# A nanobody interface with a PilZ domain-containing protein

The target is a PilZ domain-containing protein from Hyphomicrobiales.

Target sequence: MSSAAPVINRHFLNKEESFMYDREANFPMEDTRNEARIEFTEKGMQHLSSRRCEIIKLSRSSALIGILTQFQLPQNFYLDIPSARIPLIGCLLRRVHANNIIEARFLRLLSERDLNRIFVYSTHPNHRNRTLDIYR

Starting nanobody, numbered sequentially along the chain: DVQLQESGGGLVQAGGSLRLSCAASGSISSFEHMGWWRQAPGKEREFVARIYNDGDANLADSVKGRFTISIDSAENTLALQMNRLKPEDTAVYYCFAYSDDSYWGQGTQVTVSS

Here is the predicted structure of the unmutated complex.
């Protein structure tokens, strides 16, 4: 079994693409199930809109997100995971898949602490035994 | 019907400090969290800092180590201490509070000259 990221010939990537690929190659997504919110500024820039969503896969650099109602997605948004109590995660919309699933790239790399805080509240079977270190 | 009022904005030289305050018309302990966002000309509103009702806080990477968010229970205010200010910090700063609804202040201008 191999969980390694695919090998890609970097000779065909520009500098920015290579940097982004290296981050994805090092941080494959794991299954999860976390309640979250997508927050974004609508055209007019007067108020943040907030829409419920569910994170279904997550890495330090990216997420696969199920949206619960259809709405016009912005190219940039924040992902908020209220239970995790981490800073809001700036995101770029990378891909829209069928069945209301989107793929987002993070504008910052999540720390291992961030991931642990998120996974503790996951309802996915892969994370049943995690504990929150609330006493540090 | 919650009202938020920011104060403390102004003009400051790079490397200087400012302290923003946000007064709420009701008890700030009733909010799940409060925070600060900012908006520079031509840019989208950007998250700066958030503090929860139990005192836990988090800040955007761009301001960590320079800004501190706090609650002054005696004054019933939210504060943002901004140190080592940079021209990139120039923006209108908005107070934000959340419970069942979102509440925004009208904003206070911070201008950092080089």
């Amino acid at each position: 079994m191999s969980s390694a990221a695919p090998v890609i010939n970097r000779h065909f990537l520009n500098k920015e693409e290579s940097f982004m690929y290296d981050r994805e190659a090092n941080f494959p997504m794991e299954d999860t199930r976390n309640e979250a919110r997508i927050e974004f500024t609508e055209k007019g820039m007067q108020h943040l809109s907030s829409r419920r969503c569910e994170i279904i896969k997550l890495s330090r650099s990216s997420a696969l997100i199920g949206i619960l109602t259809q709405f016009q997605l912005p190219q940039n948004f924040y992902l908020d995971i209220p239970s995790a109590r981490i800073p809001l995660i700036g995101c770029l919309l990378r891909r829209v898949h069928a069945n209301n699933i989107i793929e987002a790239r993070f504008l910052r790399l999540l720390s291992e602490r961030d991931l642990n805080r998120i996974f503790v509240y996951s309802t996915h079977p892969n994370h049943r035994n995690r504990t929150l270190d609330i006493y540090r | 019907d919650v009202q938020l009022q920011e104060s403390g904005g102004g003009l400051v030289q790079a490397g200087g400090s400012l302290r923003l305050s946000c007064a709420a018309s009701g008890s700030i302990s009733s909010f799940e969290h409060m925070g600060w966002w900012r908006q520079a000309p031509g840019k989208e509103r950007e998250f700066v800092a958030r503090i929860y009702n139990d005192g836990d806080a988090n800040l955007a990477d761009s301001v960590k180590g320079r800004f501190t968010i706090s609650i002054d229970s005696a004054e019933n205010t939210l504060a943002l201490q901004m140190n080592r200010l940079k021209p990139e910090d120039t923006a209108v700063y908005y107070c934000f509070a959340y419970s069942d609804d979102s509440y925004w202040g009208q904003g206070t201008q911070v201008t950092v000259s080089s």

Every structure and binding effect described here is computed, not measured.

## CDR2 and the target's Asp80 and Arg85

Of the starting design and its Y52D variant, the starting design is predicted to be by far the better binder. The binder's Tyr52, in CDR2, rests against target Arg85, whereas the aspartate version has no reliably modelled complex. An acid might seem a natural partner for arginine, but it probably cannot replace the broad face of a ring.

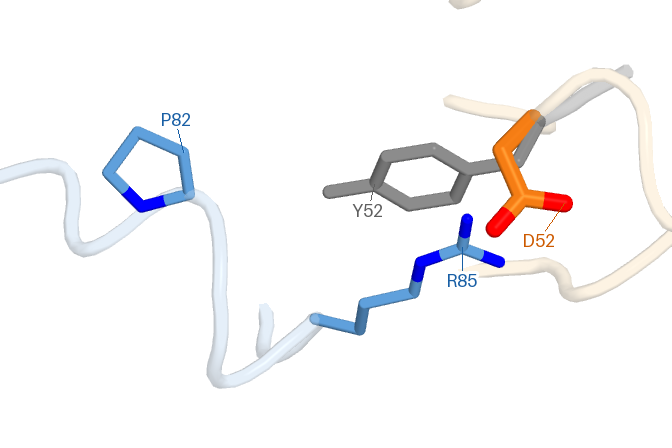
Y52D overlaid on the earlier pose near target Pro82 and Arg85, with the old side chain gray, the new one orange and target residues blue. Each close-up shows one of several predicted models, with close polar atoms joined by dashes; a bond that most other predictions lack is treated as absent in the text.

Y52F seems to enhance predicted affinity, and this variant becomes the current lead. Phe52 lies against target Arg85 just as the tyrosine does. The ring appears sufficient, although the contacts do not explain why removing the hydroxyl helps.

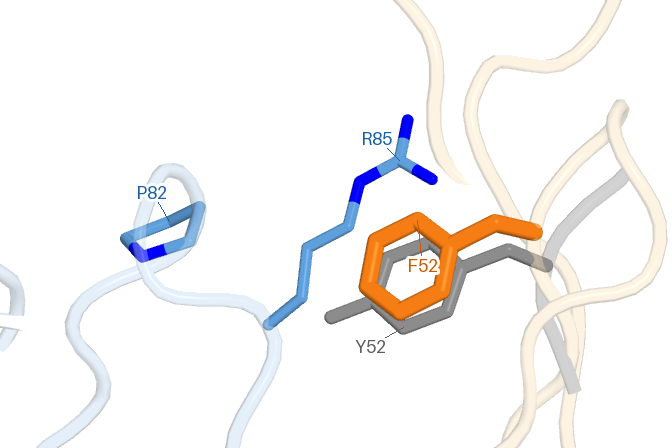
Y52F beside target Pro82 and Arg85.

Relative to the current lead, R50E is expected to make the nanobody a much poorer binder. Arg50 in CDR2 forms a salt bridge with target Asp80 and a hydrogen bond to the backbone of target Ile86. Glutamate can do neither and would probably repel Asp80, and no dependable binding mode emerges.

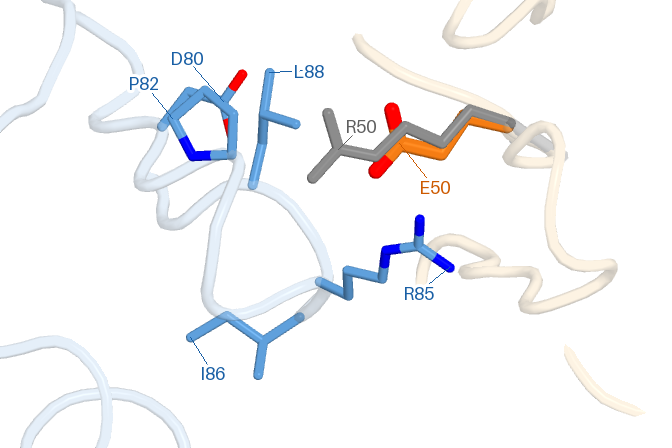
R50E overlaid on the earlier pose near target Asp80, Ile86 and Leu88.

Predicted binding by the F52D and N58E variant falls far behind that of the current lead. Besides the ring on target Arg85, it gives up Asn58 of CDR2, which hydrogen-bonds to the Arg85 backbone and nestles against Ile86 and Pro87. The nanobody's placement becomes uncertain, and the cost cannot be divided between the swaps.

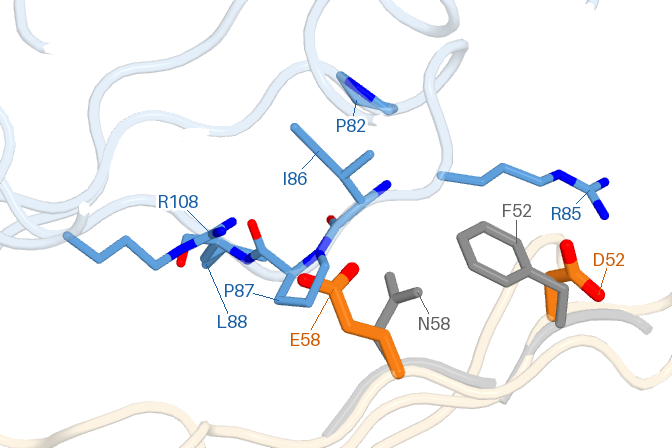
F52D and N58E overlaid on the earlier pose near target Arg85, Ile86 and Pro87.

Between the current lead and the F52L and D56Q variant, the prediction strongly favors the lead. Leucine offers target Arg85 a branched surface in place of a flat ring, and glutamine lacks the charge with which Asp56 of CDR2 pairs with target Arg117. Either loss could explain the absence of a well-defined complex.

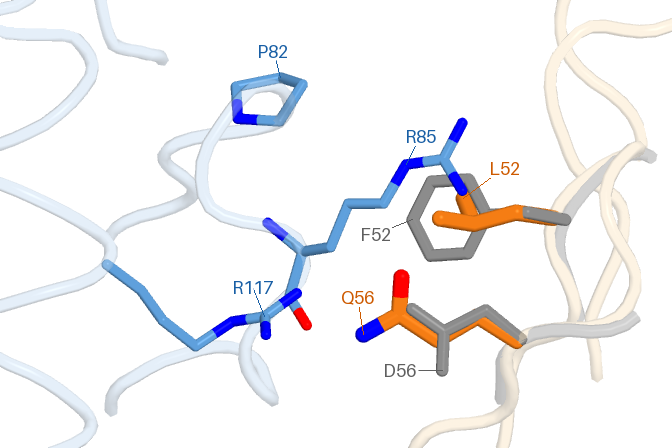
F52L and D56Q overlaid on the earlier pose near target Pro82, Arg85 and Arg117.

Together, R50N and D56G seem to diminish predicted affinity sharply. The binder surrenders the charges that engage target Asp80 and Arg117, and finds no clear position on the target. Short, neutral residues presumably leave this charged surface without suitable partners.

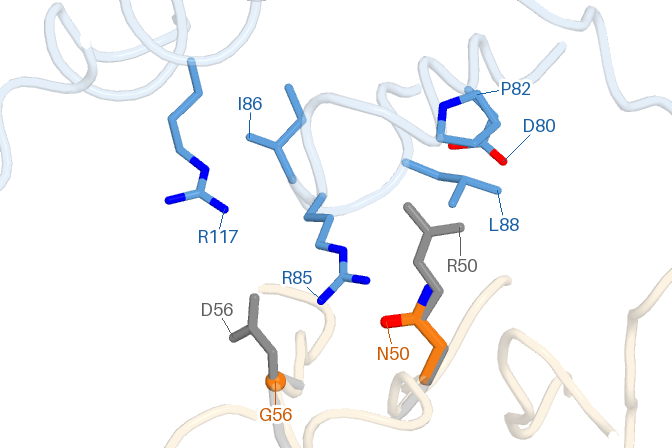
R50N and D56G overlaid on the earlier pose near target Asp80, Ile86 and Arg117.

Compared with the current lead, D56N alone yields a much weaker binder in the prediction. Asparagine keeps roughly the shape of aspartate but cannot form its salt bridge with target Arg117, and the modelled complex becomes unreliable. So conservative a swap points to the negative charge as the feature that matters.

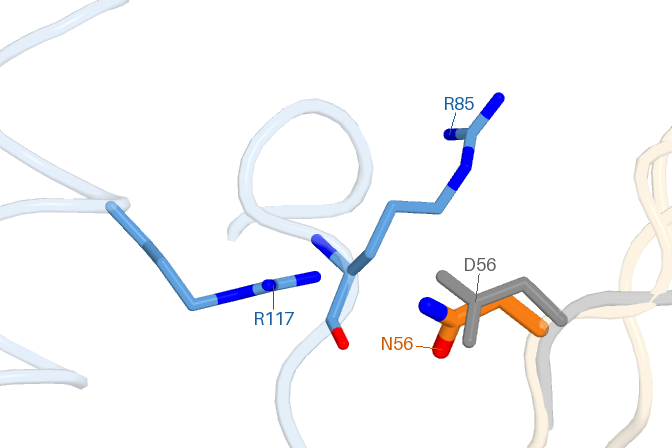
D56N beside target Arg85 and Arg117.

Computed binding by the R50G variant trails that of the current lead by a wide margin. Glycine leaves no side chain to reach target Asp80 or the Ile86 backbone, and no convincing arrangement results. Since this swap adds no repelling charge, the loss of arginine itself appears costly, though extra backbone flexibility may contribute.

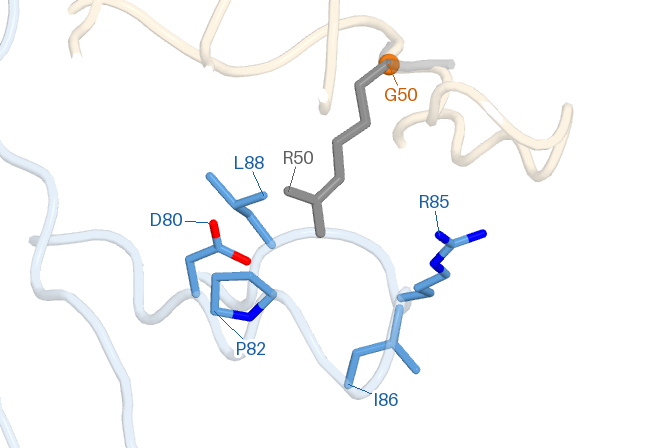
R50G overlaid on the earlier pose near target Asp80, Ile86 and Leu88.

## The acidic side chains of CDR2

Of the current lead and the D54E variant, the better predicted binder is the lead. Glu54 preserves the salt bridge that the binder's Asp54 makes with target Arg85, but nearby Asp56 loses its bridge to target Arg117. The longer side chain may shift the loop enough to put that partner beyond an aspartate's reach.

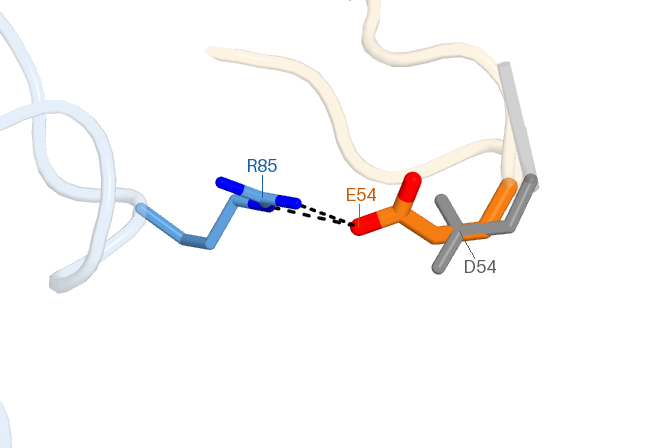
D54E beside target Arg85.

D56E appears to raise computed affinity, and the variant takes over as the current lead. Glu56 retains the salt bridge to target Arg117 while also lying against Arg85 and pairing with its charge. Elsewhere, the binder's framework Trp104 gains contact with target His47. The extra methylene plausibly lets the acid reach further across this basic patch.

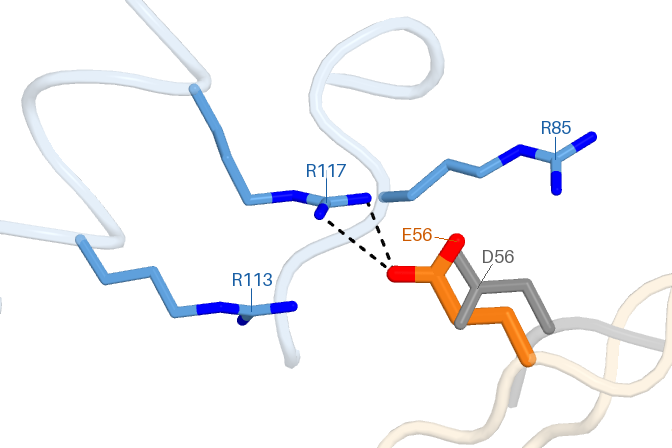
D56E among target Arg85, Arg113 and Arg117.

## CDR2 along the target's Arg85 to Leu88 loop

Relative to the current lead, R50N with L59Y is predicted to make a far poorer binder. In the lead, Arg50 leans on target Leu88 as well as engaging Asp80 and Ile86, while Leu59 of CDR2 only grazes target Pro87. The variant cannot be placed with confidence. Loss of the arginine is the likelier cause, though neither swap is tested alone.

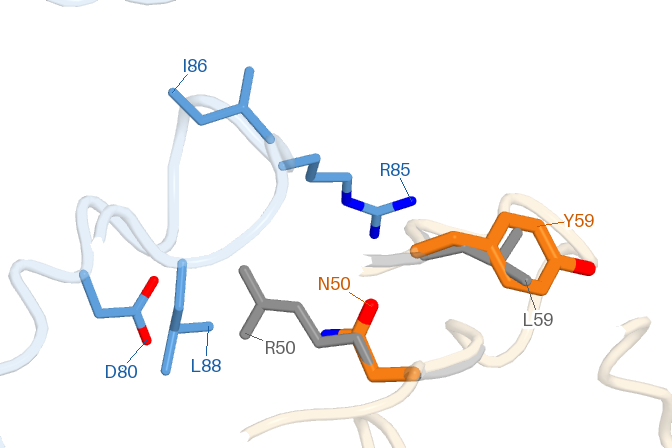
R50N and L59Y overlaid on the earlier pose near target Asp80, Ile86 and Leu88.

Modelled binding by the R50N and N58A variant lags far behind that of the current lead. The replaced side chains hydrogen-bond to the target backbone at Ile86 and Arg85, respectively, and the arginine also pairs with Asp80. Such directional bonds may hold CDR2 in register, which would explain why no settled complex appears.

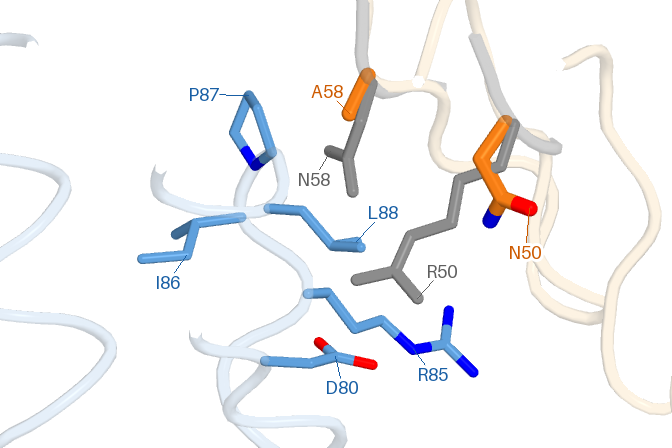
R50N and N58A overlaid on the earlier pose near target Asp80, Arg85, Ile86 and Pro87.

Between the current lead and the D54E and L59F variant, the better predicted binder is the variant, and both swaps are carried forward. Glu54 keeps the salt bridge to target Arg85, while Glu56 gives up its own bridge to that residue but holds on to Arg117. Phe59, like leucine, merely brushes target Pro87. These contacts do not explain the gain. D54E may be easier to accommodate now that position 56 is longer, or Phe59 may help indirectly.

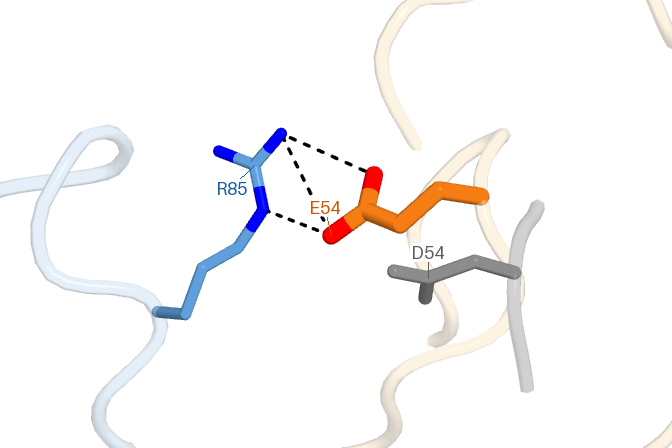
D54E next to target Arg85.

R50I with N58D seems to cut predicted affinity severely. Isoleucine might still touch target Leu88, but it cannot bond to Asp80 or the Ile86 backbone. Aspartate lacks the hydrogen-bond donor of Asn58 and brings a charge beside target Ile86 and Pro87. Either change could account for the poorly defined complex.

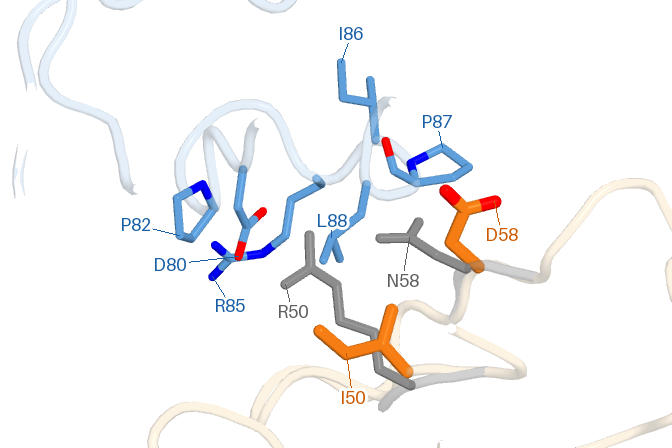
R50I and N58D overlaid on the earlier pose near target Asp80, Arg85, Ile86 and Pro87.

## Across CDR1, CDR2 and CDR3

Against the current lead, H33F is expected to give a much poorer binder. His33 in CDR1 has no consistent contact with the target, yet with phenylalanine there the binding mode becomes uncertain. The contacts offer no explanation.

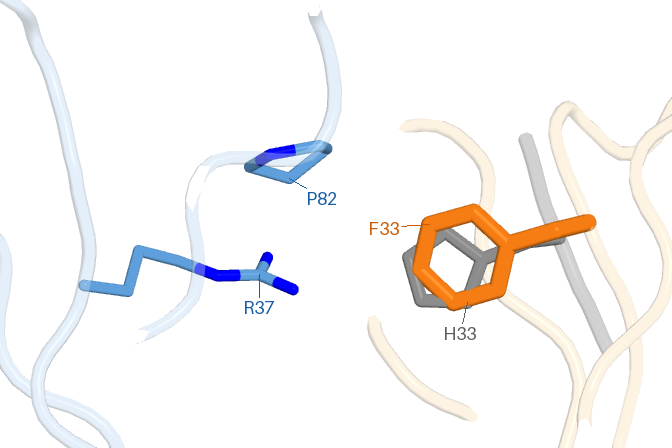
H33F near target Arg37 and Pro82.

Predicted binding by the E56D variant falls far short of that of the current lead. Glu56 rests on target Arg85 and pairs with Arg117, whereas Asp56 loses the salt bridge and scarcely reaches Arg85. This echoes the lone D54E swap: aspartate at 56 seems long enough when the binder has Asp54, but too short when it has Glu54.

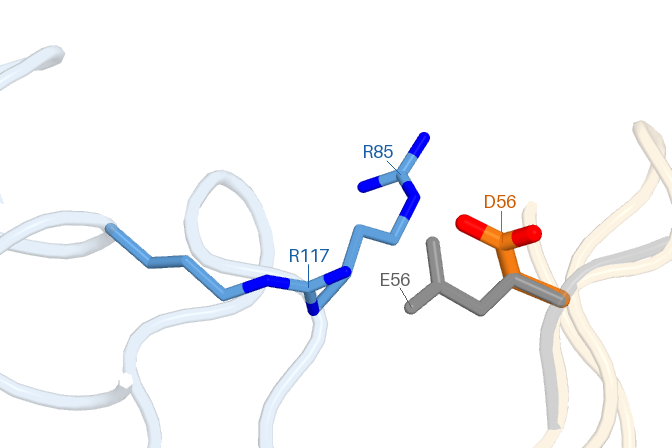
E56D beside target Arg85 and Arg117.

Of the current lead and the E54R and E56Y variant, the lead is computed to bind far better. The swaps remove the acids that pair with target Arg85 and Arg117, and no trustworthy complex remains. Arg54 probably adds repulsion, while neutral Tyr56 cannot balance the target's positive charge.

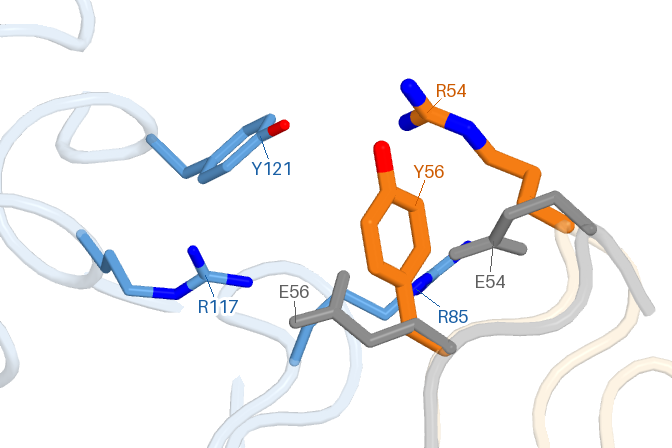
E54R and E56Y overlaid on the earlier pose near target Arg85, Arg117 and Tyr121.

H33F together with Y98R seems to enhance predicted affinity, making this variant the current lead. In CDR3, Tyr98 only skims target Arg37, whereas Arg98 lies against it and forms a salt bridge with target Glu39, which may offset the closeness of like charges. Phe33 now sits on target Pro82, a contact His33 lacks. The binder's framework also joins in, with Arg45 hydrogen-bonding to target His47 and touching Leu48, and Tyr94 resting on His47. Because H33F alone fares so poorly in the same background, Y98R makes the difference here, although its effect without Phe33 is untested.

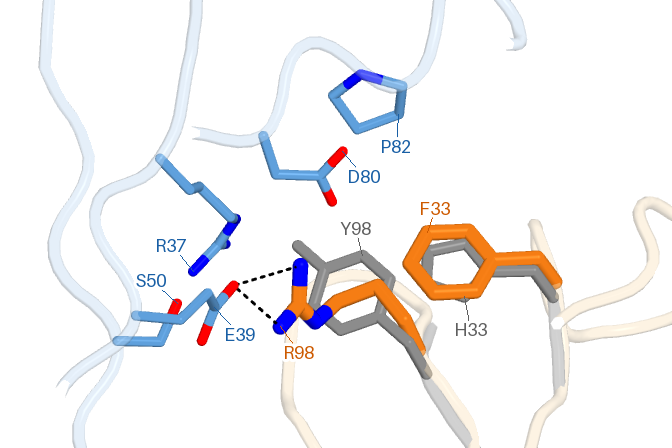
H33F and Y98R near target Arg37, Glu39 and Pro82.

## The whole interface

This last variant is the best overall. It carries H33F, Y52F, D54E, D56E, L59F and Y98R, and is predicted to bind far better than the starting design, through a confidently modelled interface.

Final sequence: DVQLQESGGGLVQAGGSLRLSCAASGSISSFEFMGWWRQAPGKEREFVARIFNEGEANFADSVKGRFTISIDSAENTLALQMNRLKPEDTAVYYCFARSDDSYWGQGTQVTVSS

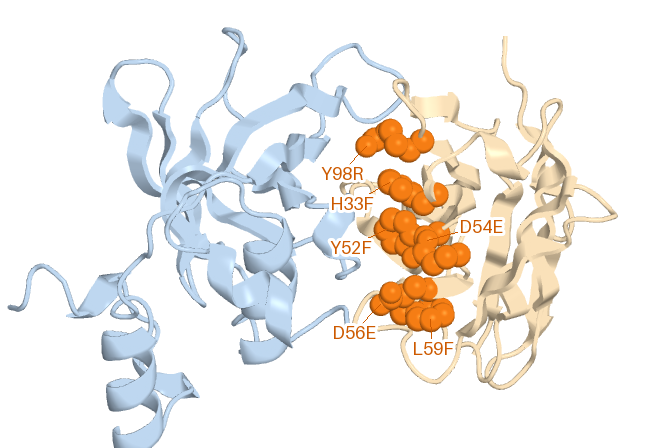
The final complex, with the target pale blue, the binder pale orange and side chains that differ from the start as orange spheres.

The predictions favor a CDR2 that complements the target's charges and hydrogen-bonds to its exposed backbone. That means arginine at binder position 50 for target Asp80 and Ile86, an aromatic ring at 52, preferably phenylalanine, against Pro82 and Arg85, and acids at 54 and 56 for Arg85 and Arg117. Glutamate is preferred at 56, especially when 54 is also glutamate. Asn58 suits the target's Arg85 to Pro87 stretch, though it is never varied alone.

Beyond CDR2, the favored design pairs Arg98, facing target Glu39, with Phe33 on target Pro82. Its framework aromatics Trp37, Phe47, Tyr94 and Trp104, none of them varied, together cover target His47, Leu48, Tyr78, Pro87 and Leu88. The predictions argue against replacing the binder's Arg50, removing the ring at 52, neutralizing or shortening the acid at 56, and introducing Phe33 without Arg98.